How does a binder grip a surface where greasy isoleucines lie among glutamine, histidine, lysine and glutamate? It has to cover the hydrocarbon without leaving polar groups stranded away from water. That is the problem posed by a largely β-strand site on a DUF2442 domain-containing protein from Chloroflexota, and the binder here is a nanobody.

Target sequence: MYKLVDIISAQIIKEFQVHLIFEDGTEGIIDLEHHLEGSALEPLRRDRRLFESMRVDPQAGTIVWDNGADIAQDTLYDEIKTMSVTPA

Starting nanobody: EVQLVESGGGLVQPGGSLRLSCAASGGTLLSNPVGWFRQAPGKEREFVAAILESRGQIAYADSVKGRFTISADNSKNTAYLQMNSLKPEDTAVYYCAKFGPYGRIDWGQGTLVTVSS

Co-folded model of the target and the binder:
Amino acid sequence: MYKLVDIISAQIIKEFQVHLIFEDGTEGIIDLEHHLEGSALEPLRRDRRLFESMRVDPQAGTIVWDNGADIAQDTLYDEIKTMSVTPA
Amino acid sequence: EVQLVESGGGLVQPGGSLRLSCAASGGTLLSNPVGWFRQAPGKEREFVAAILESRGQIAYADSVKGRFTISADNSKNTAYLQMNSLKPEDTAVYYCAKFGPYGRIDWGQGTLVTVSS
Repeated sequence: MYKLVDIISAQIIKEFQVHLIFEDGTEGIIDLEHHLEGSALEPLRRDRRLFESMRVDPQAGTIVWDNGADIAQDTLYDEIKTMSVTPA
Repeated sequence: EVQLVESGGGLVQPGGSLRLSCAASGGTLLSNPVGWFRQAPGKEREFVAAILESRGQIAYADSVKGRFTISADNSKNTAYLQMNSLKPEDTAVYYCAKFGPYGRIDWGQGTLVTVSS
């Protein structure tokens, strides 16, 4: 399957942990901290107000922030799909 | 819509234990992440714990890790917070929270926990 699955809902749970719901019903809490690297995303580590600007962009099908940063939805989808459903 | 009712608060000595319950009516509770927040007098409401029951995912505030356990019973439409090794700084009103889509949070009325000699 080559079809991207869009994010339809995102909710900050705590710190950098976010509950995501995808259009196919896939969901999970994912810790975004390790994604917050590089010139566009690293500022989200240090600016709490900027991180909390997180929202779903329905046209992009993923989460975006006020500085224009985003994370590809297929990356987040794959990470949730490989997560254990039992606590480590 | 969904109504959340907390119970189980009370007065307890340091080192003691309490179990809080959050029962929901008018809708399902555990199809969304559910959590507990607390607010001490003069302070902002702070995150304590959350559970996404469908995935078995749990998050805790650092200040309560190892002492508090969040759990859920889907058959009773109820979430729980087991609080062990309680400290005076745990004194607060504890609120149940249902995390909805698009930033929505449904709150309960709160239950008071007082940890004091």

Every structure and binding effect below, however plausible, is computed rather than measured. Numbering runs sequentially along each chain, not by an antibody scheme. Each step places mutations in the baseline, the best nanobody so far.

Q: With P33R and R55L, is the predicted binder stronger or weaker than the baseline?

A: Far weaker. In the baseline, CDR1 Pro33 rests on target Ile13 and His19, and CDR2 Arg55 hydrogen-bonds to the backbone of target Ile80. The variant has no reliable pose. Putting charge against Ile13 could hurt, as could leucine's inability to make that side-chain bond.

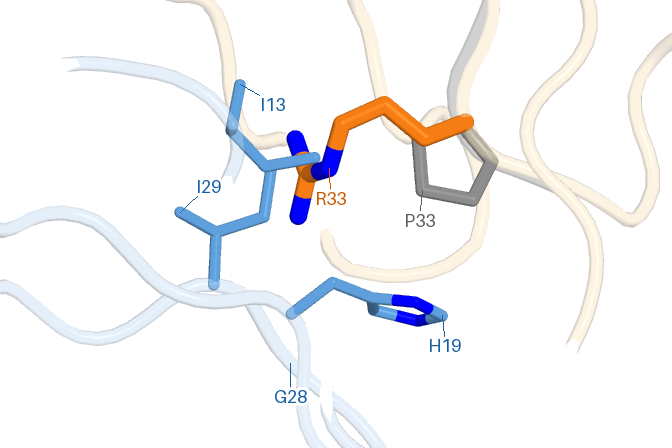
P33R laid onto the earlier pose near target Ile13 and His19, with the old side chain gray, the new one orange and target residues blue. Dashes in these pictures mark polar contacts in a single prediction; the description keeps to bonds found in a majority of the models.

Q: Do R55Y and Y102D reduce predicted affinity?

A: Yes, sharply, and no convincing complex forms. Tyrosine may not reproduce Arg55's bond to target Ile80. In CDR3, Tyr102 only grazes target Ile8, Ser9 and Gln11, but a carboxylate there might be costly to strip of water.

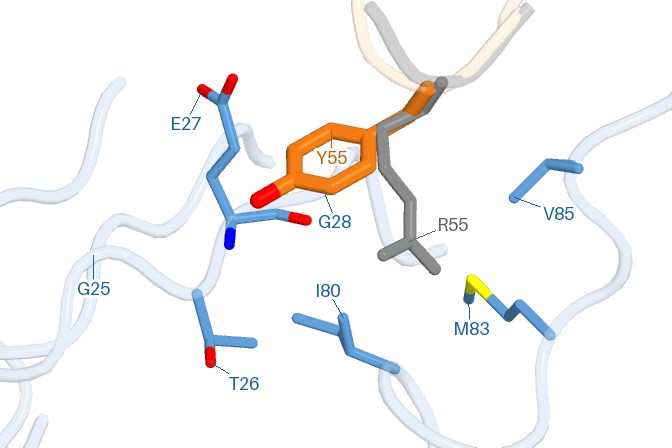
R55Y laid onto the earlier pose near target Glu27, Ile80 and Val85.

Q: What is the predicted binding outcome of N32H, Y102F and G103N?

A: Essentially unchanged binding, so the baseline stays. His32 brushes target His19 and Ile21, where Asn32 had no steady partner. Phe102 touches as lightly as tyrosine did, and Asn103 keeps glycine's backbone bond to target Gln11.

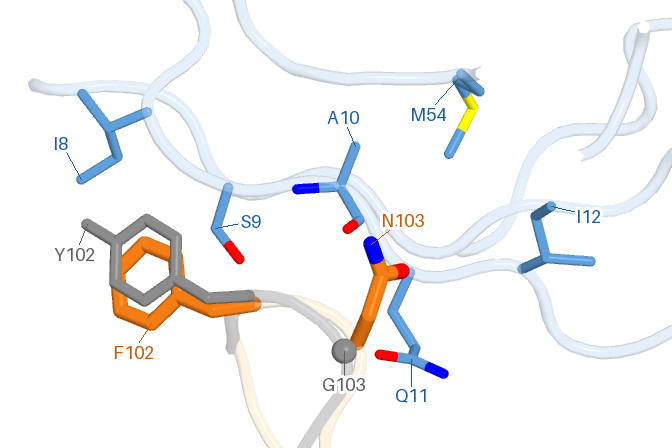
G103N and Y102F beside target Ile8, Ser9, Ala10 and Gln11.

Q: How does the variant with P33S and L52R rank against the baseline in predicted binding?

A: Far below, with no dependable pose. Serine offers target Ile13 less hydrocarbon than proline does. CDR2 Leu52 lies across target Glu27, Gly28 and Ile29, and although arginine might pair with the glutamate, it probably suits the other two poorly.

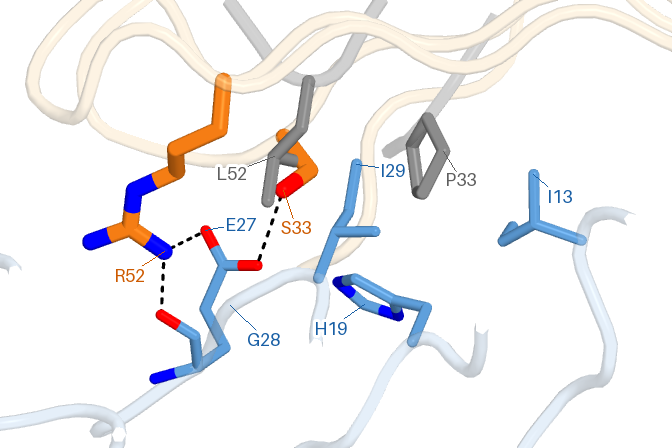
L52R and P33S with target Ile13, His19, Glu27 and Ile29.

Q: Could E53W and F99P boost predicted affinity?

A: No, they likely cut it severely, and the docking becomes uncertain. Binder Glu53 has no steady contact, whereas CDR3 Phe99 covers target Gln11 and Ile13. Losing that ring and constraining the backbone with proline is the readier explanation, though the added tryptophan may contribute.

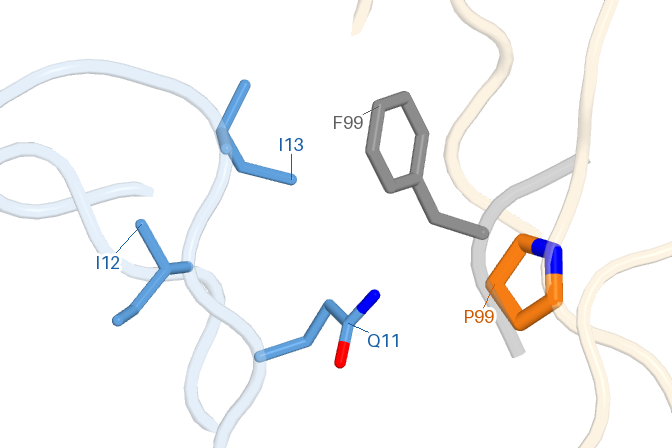
F99P laid onto the earlier pose by target Gln11, Ile12 and Ile13.

Q: Do Y102F and G103N give a stronger or a weaker predicted binder?

A: A stronger one, which becomes the baseline. Phe102 still touches lightly, but Asn103 adds hydrogen bonds to the backbones of target Ile12 and Met54, plausibly using an amide that glycine lacks. This pair gave no gain alongside N32H, suggesting that histidine is unhelpful in that setting.

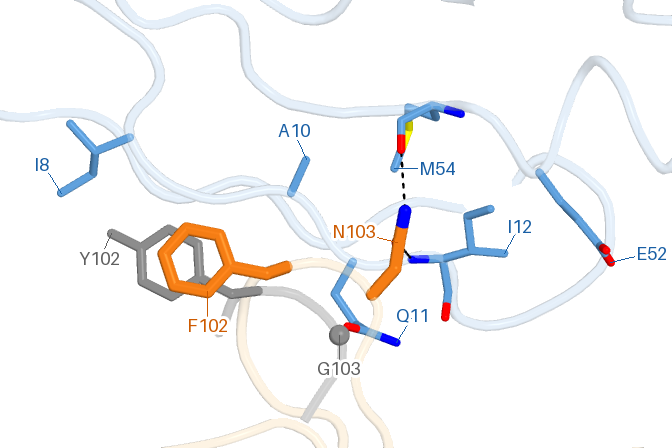
G103N and Y102F near target Ile8, Gln11, Ile12 and Met54.

Q: Do A59P and R104V lower predicted affinity?

A: Yes, greatly, leaving no trustworthy pose. Binder Ala59 sits against target Lys14, and Arg104 bonds through its backbone to target Gln11. Valine could in principle keep that bond, so backbone distortion by proline is one suspect.

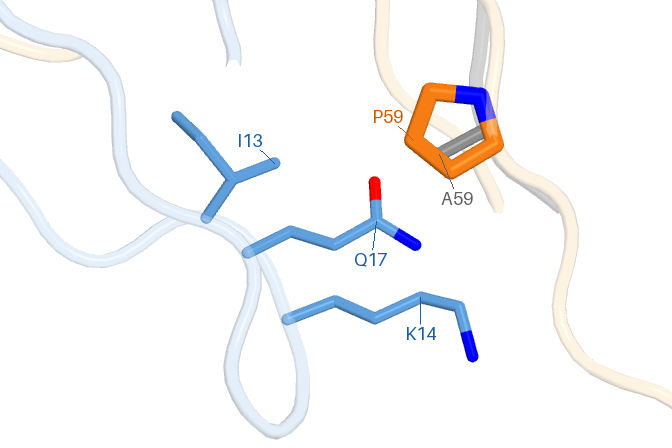
A59P laid onto the earlier pose near target Ile13, Lys14 and Gln17.

Q: What happens to predicted binding with S54D, F102W and R104L?

A: It is badly impaired, and the nanobody finds no settled position. Ser54 hydrogen-bonds to target Glu27, so aspartate would set two negative charges together. Tryptophan may crowd the strand around target Ile8. Arg104 is again replaced in a losing variant, but never alone.

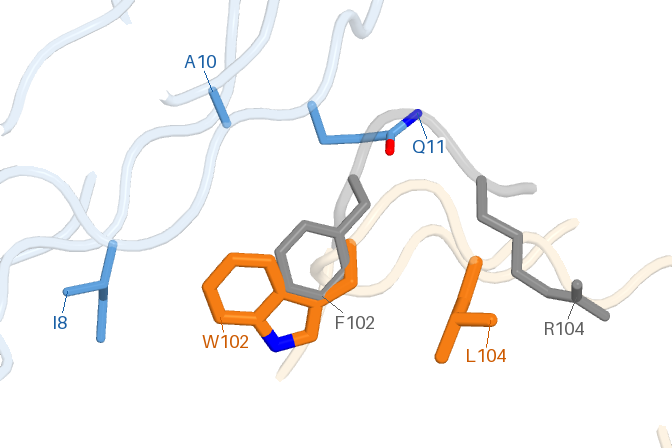
F102W and R104L laid onto the earlier pose beside target Ile8, Ala10 and Gln11.

Q: Where do L30S, N32H and P33L put the nanobody in predicted binding?

A: Above the baseline, so all three carry forward. Leu33 keeps proline's contacts, reaches target Ile29 and makes a backbone bond to target Glu27; unlike proline, it has a backbone NH to offer. His32 now lies against target Ile21 and Glu27 and hydrogen-bonds to the latter, while position 30 stays uninvolved. The pose shifts: binder Asp62 gains a salt bridge to target Lys14, and Ser54 loses its bond to Glu27. Fuller coverage of the sheet probably helps.

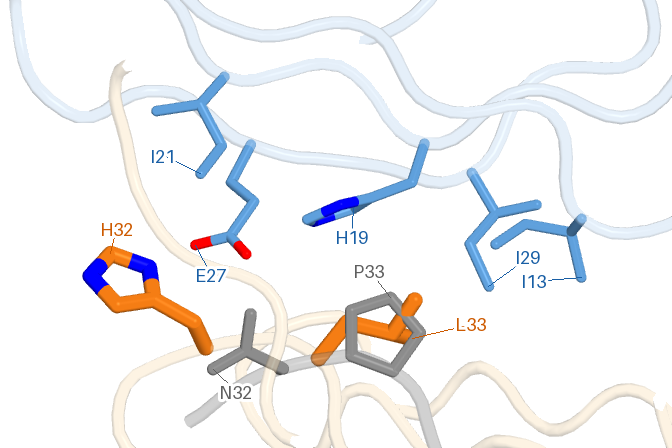
P33L and N32H against target Ile13, His19, Ile21, Glu27 and Ile29.

Q: Could S31L, L33V and I105L raise predicted affinity?

A: No, they likely reduce it. The shorter Val33 loses target Ile13 and the bond to target Glu27. Leu105 only skims target Gln11, where isoleucine packed, and Leu31 finds no partner. Binder Phe99 picks up Ile13, apparently without making up the difference.

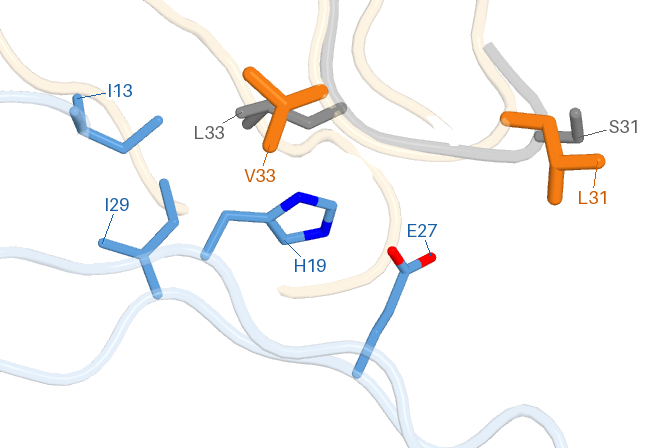
L33V and S31L with target Ile13, His19, Glu27 and Ile29.

Q: Which better describes the variant with H32N and I105V, a stronger predicted binder or a weaker one?

A: Neither; it is about equivalent and is not adopted. Asn32 keeps the hydrogen bond to target Glu27 without histidine's packing, and Val105 loosens its contact with target Gln11. Those packing contacts seem dispensable here.

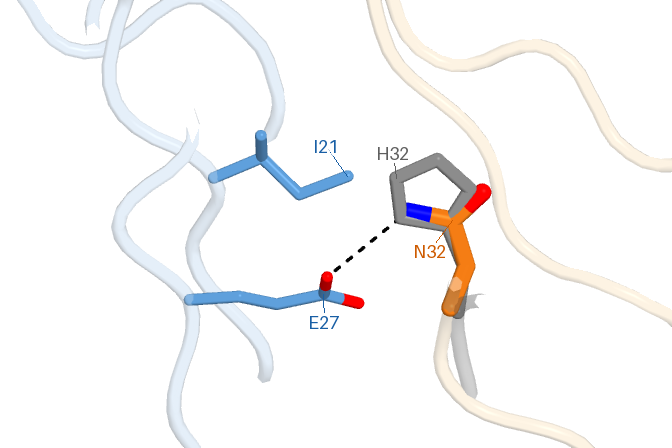
H32N beside target Ile21 and Glu27.

Q: Do R55M and F102I reduce predicted affinity?

A: Yes, it seems to fall. Met55 moves to target Met83 and Ser84, giving up arginine's packing on Glu27 and Ile80 and its bonds to the Ile80 and Thr86 backbones. Ile102 retains the main-chain bond that Phe102 now makes to target Ile8, but loses the ring's packing. Either loss could matter.

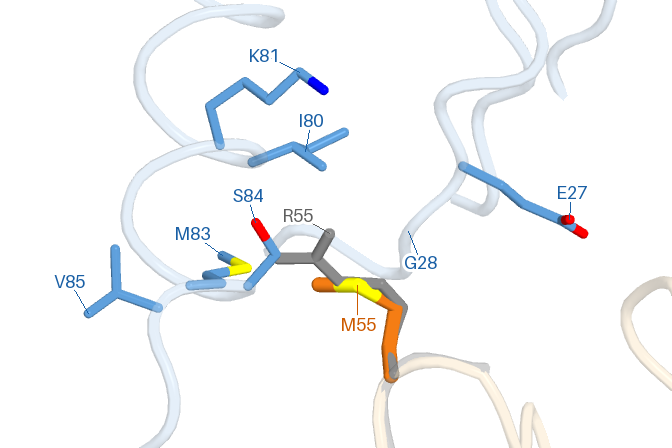
R55M near target Glu27, Ile80, Met83 and Ser84.

Q: How would you characterise predicted binding with S54I, P101S and I105Y?

A: Severely impaired. Tyr105 adds a hydrogen bond to target Gln11, but Ser101 only brushes target Ile21, which proline packed against, and Ile54 contacts nothing steadily. Binder Phe102 loses its backbone bond to target Ile8, and Arg55 nears the like charge of target Lys81. Proline may have been holding CDR3 in shape.

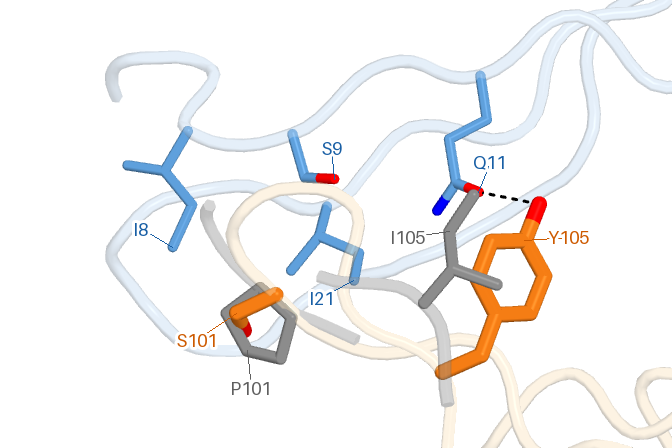
P101S and I105Y with target Ile8, Ser9, Gln11 and Ile21.

Q: How does the variant with S54V and Q57L rank in predicted binding?

A: Far below the baseline, with no credible pose. Gln57 both packs on target Ile29 and hydrogen-bonds to its backbone, and leucine's side chain can only pack. Ser54 merely grazes target Val85, yet a branched replacement might disturb CDR2.

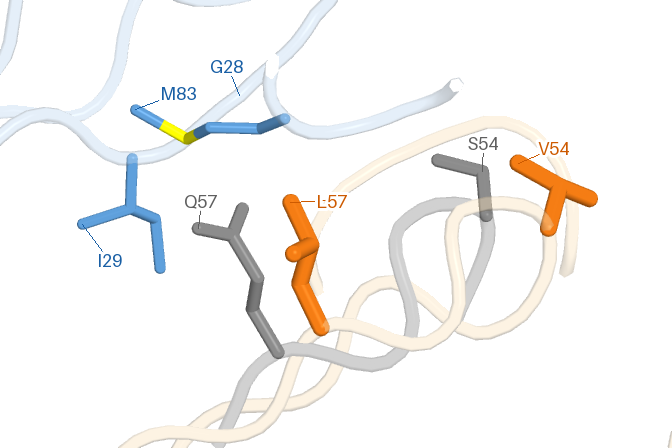
Q57L and S54V near target Gly28, Ile29 and Met83.

Q: Could S31T and L52I boost predicted affinity?

A: Yes, they likely do, and both enter the baseline. Ile52 keeps target Glu27 and Gly28 and reaches Ile29, which leucine no longer packs against. Binder Phe99 gains target Ile13 and His19, and Arg55 trades Glu27 for Val85, though Leu33 loses its backbone bond. Thr31 has no steady contact, so a better fit from isoleucine's branching is plausible but not isolated.

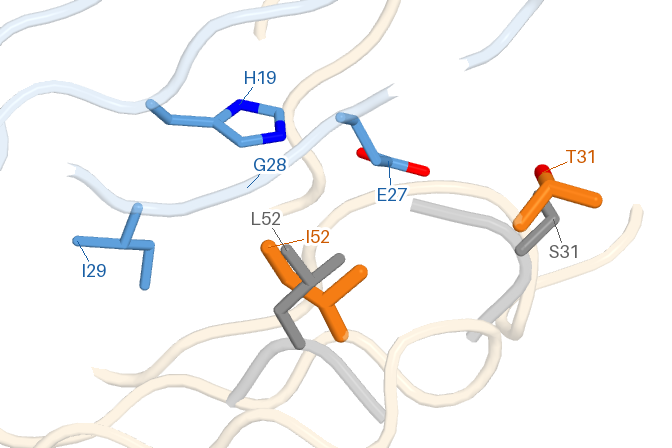
L52I and S31T by target His19, Glu27, Gly28 and Ile29.

Q: With F102A and N103K, is the predicted binder stronger or weaker?

A: Much weaker. Ala102 loses both the packing and the backbone bond to target Ile8. Asn103 by now hydrogen-bonds to target Ser9, Ala10 and Gln11, all of which lysine only skims, suggesting that a short amide suits this strand better than a long cation. The salt bridge to target Lys14 also goes.

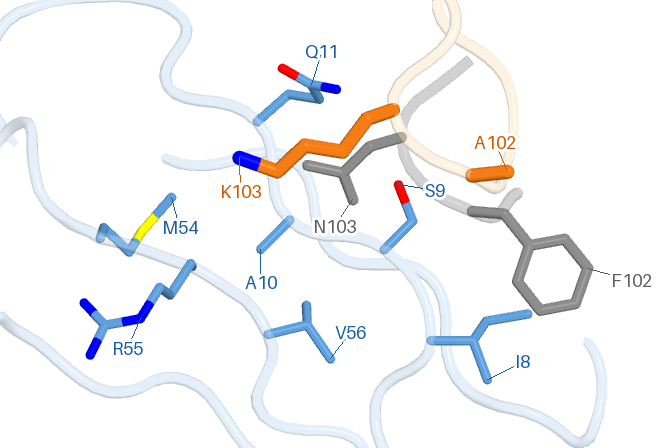
N103K and F102A along target Ile8, Ser9, Ala10 and Gln11.

Q: Do H32E, I52G and I105L reduce predicted affinity?

A: Yes, steeply, and the nanobody docks differently. Glu32 loses target Ile21 and Glu27, perhaps repelled by the latter. Glycine has no side chain to cover target Glu27 through Ile29, and Leu105 leaves target Gln11 for Met83.

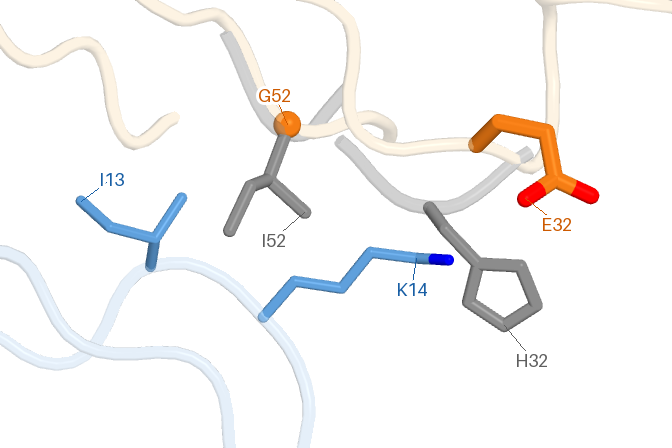
I52G and H32E, with the old binder laid onto the new pose, near target Ile13 and Lys14.

Q: What is the predicted binding outcome of A59E and I105M?

A: About unchanged, so the baseline stands. Glu59 packs on target Ile29, which alanine only grazed, and Met105 keeps the contact with target Gln11. Elsewhere, Phe99 loses target His19 and Asn103 loses its backbone bond to Gln11, so gains and losses may cancel.

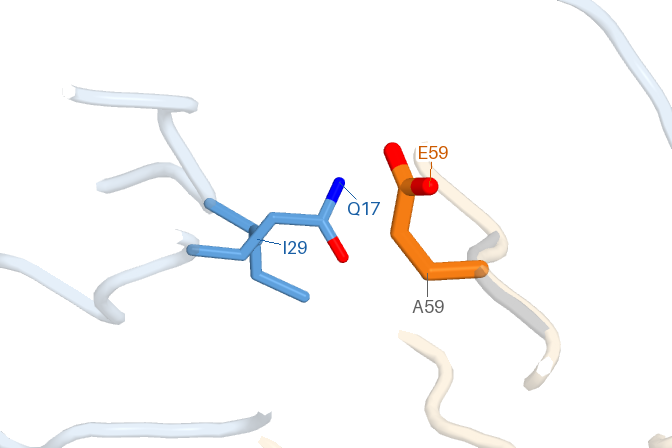
A59E near target Gln17 and Ile29.

The best design carries L30S, S31T, N32H, P33L, L52I, Y102F and G103N. It is predicted to bind far better than the start, with a confidently modelled interface.

Final sequence: EVQLVESGGGLVQPGGSLRLSCAASGGTLSTHLVGWFRQAPGKEREFVAAIIESRGQIAYADSVKGRFTISADNSKNTAYLQMNSLKPEDTAVYYCAKFGPFNRIDWGQGTLVTVSS

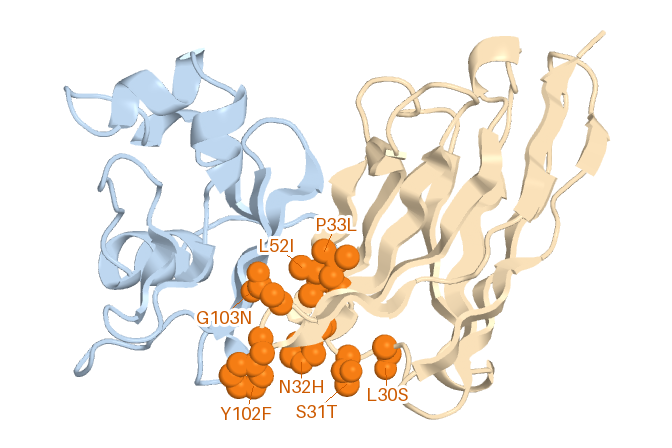
The final complex, with the target pale blue, the binder pale orange and side chains that differ from the start as orange spheres.

What, then, does this target want? Since mutations always came in groups, the preferences are inferences. The predictions favor hydrophobic cover over target Ile13, His19 and Ile29, supplied by binder Leu33, Ile52, Phe99 and framework Phe47, with Pro101 on target Ile21. Along the strand from target Ile8 to Gln11, they favor phenylalanine at binder position 102, asparagine's short amide at 103 and backbone hydrogen bonds from CDR3.

Around this core, they favor hydrogen-bond donors: Arg55 for the backbone of target Ile80, Gln57 for that of Ile29, and histidine or asparagine at 32 for target Glu27. Binder Asp62 pairs with target Lys14, and position 105 tolerates valine or methionine as well as isoleucine.

The predictions argue against acids facing target Glu27, charged or smaller residues at binder positions 33 and 52, proline at 59 or 99, and swapping the polar side chains at 54, 55 and 57 for hydrophobic ones.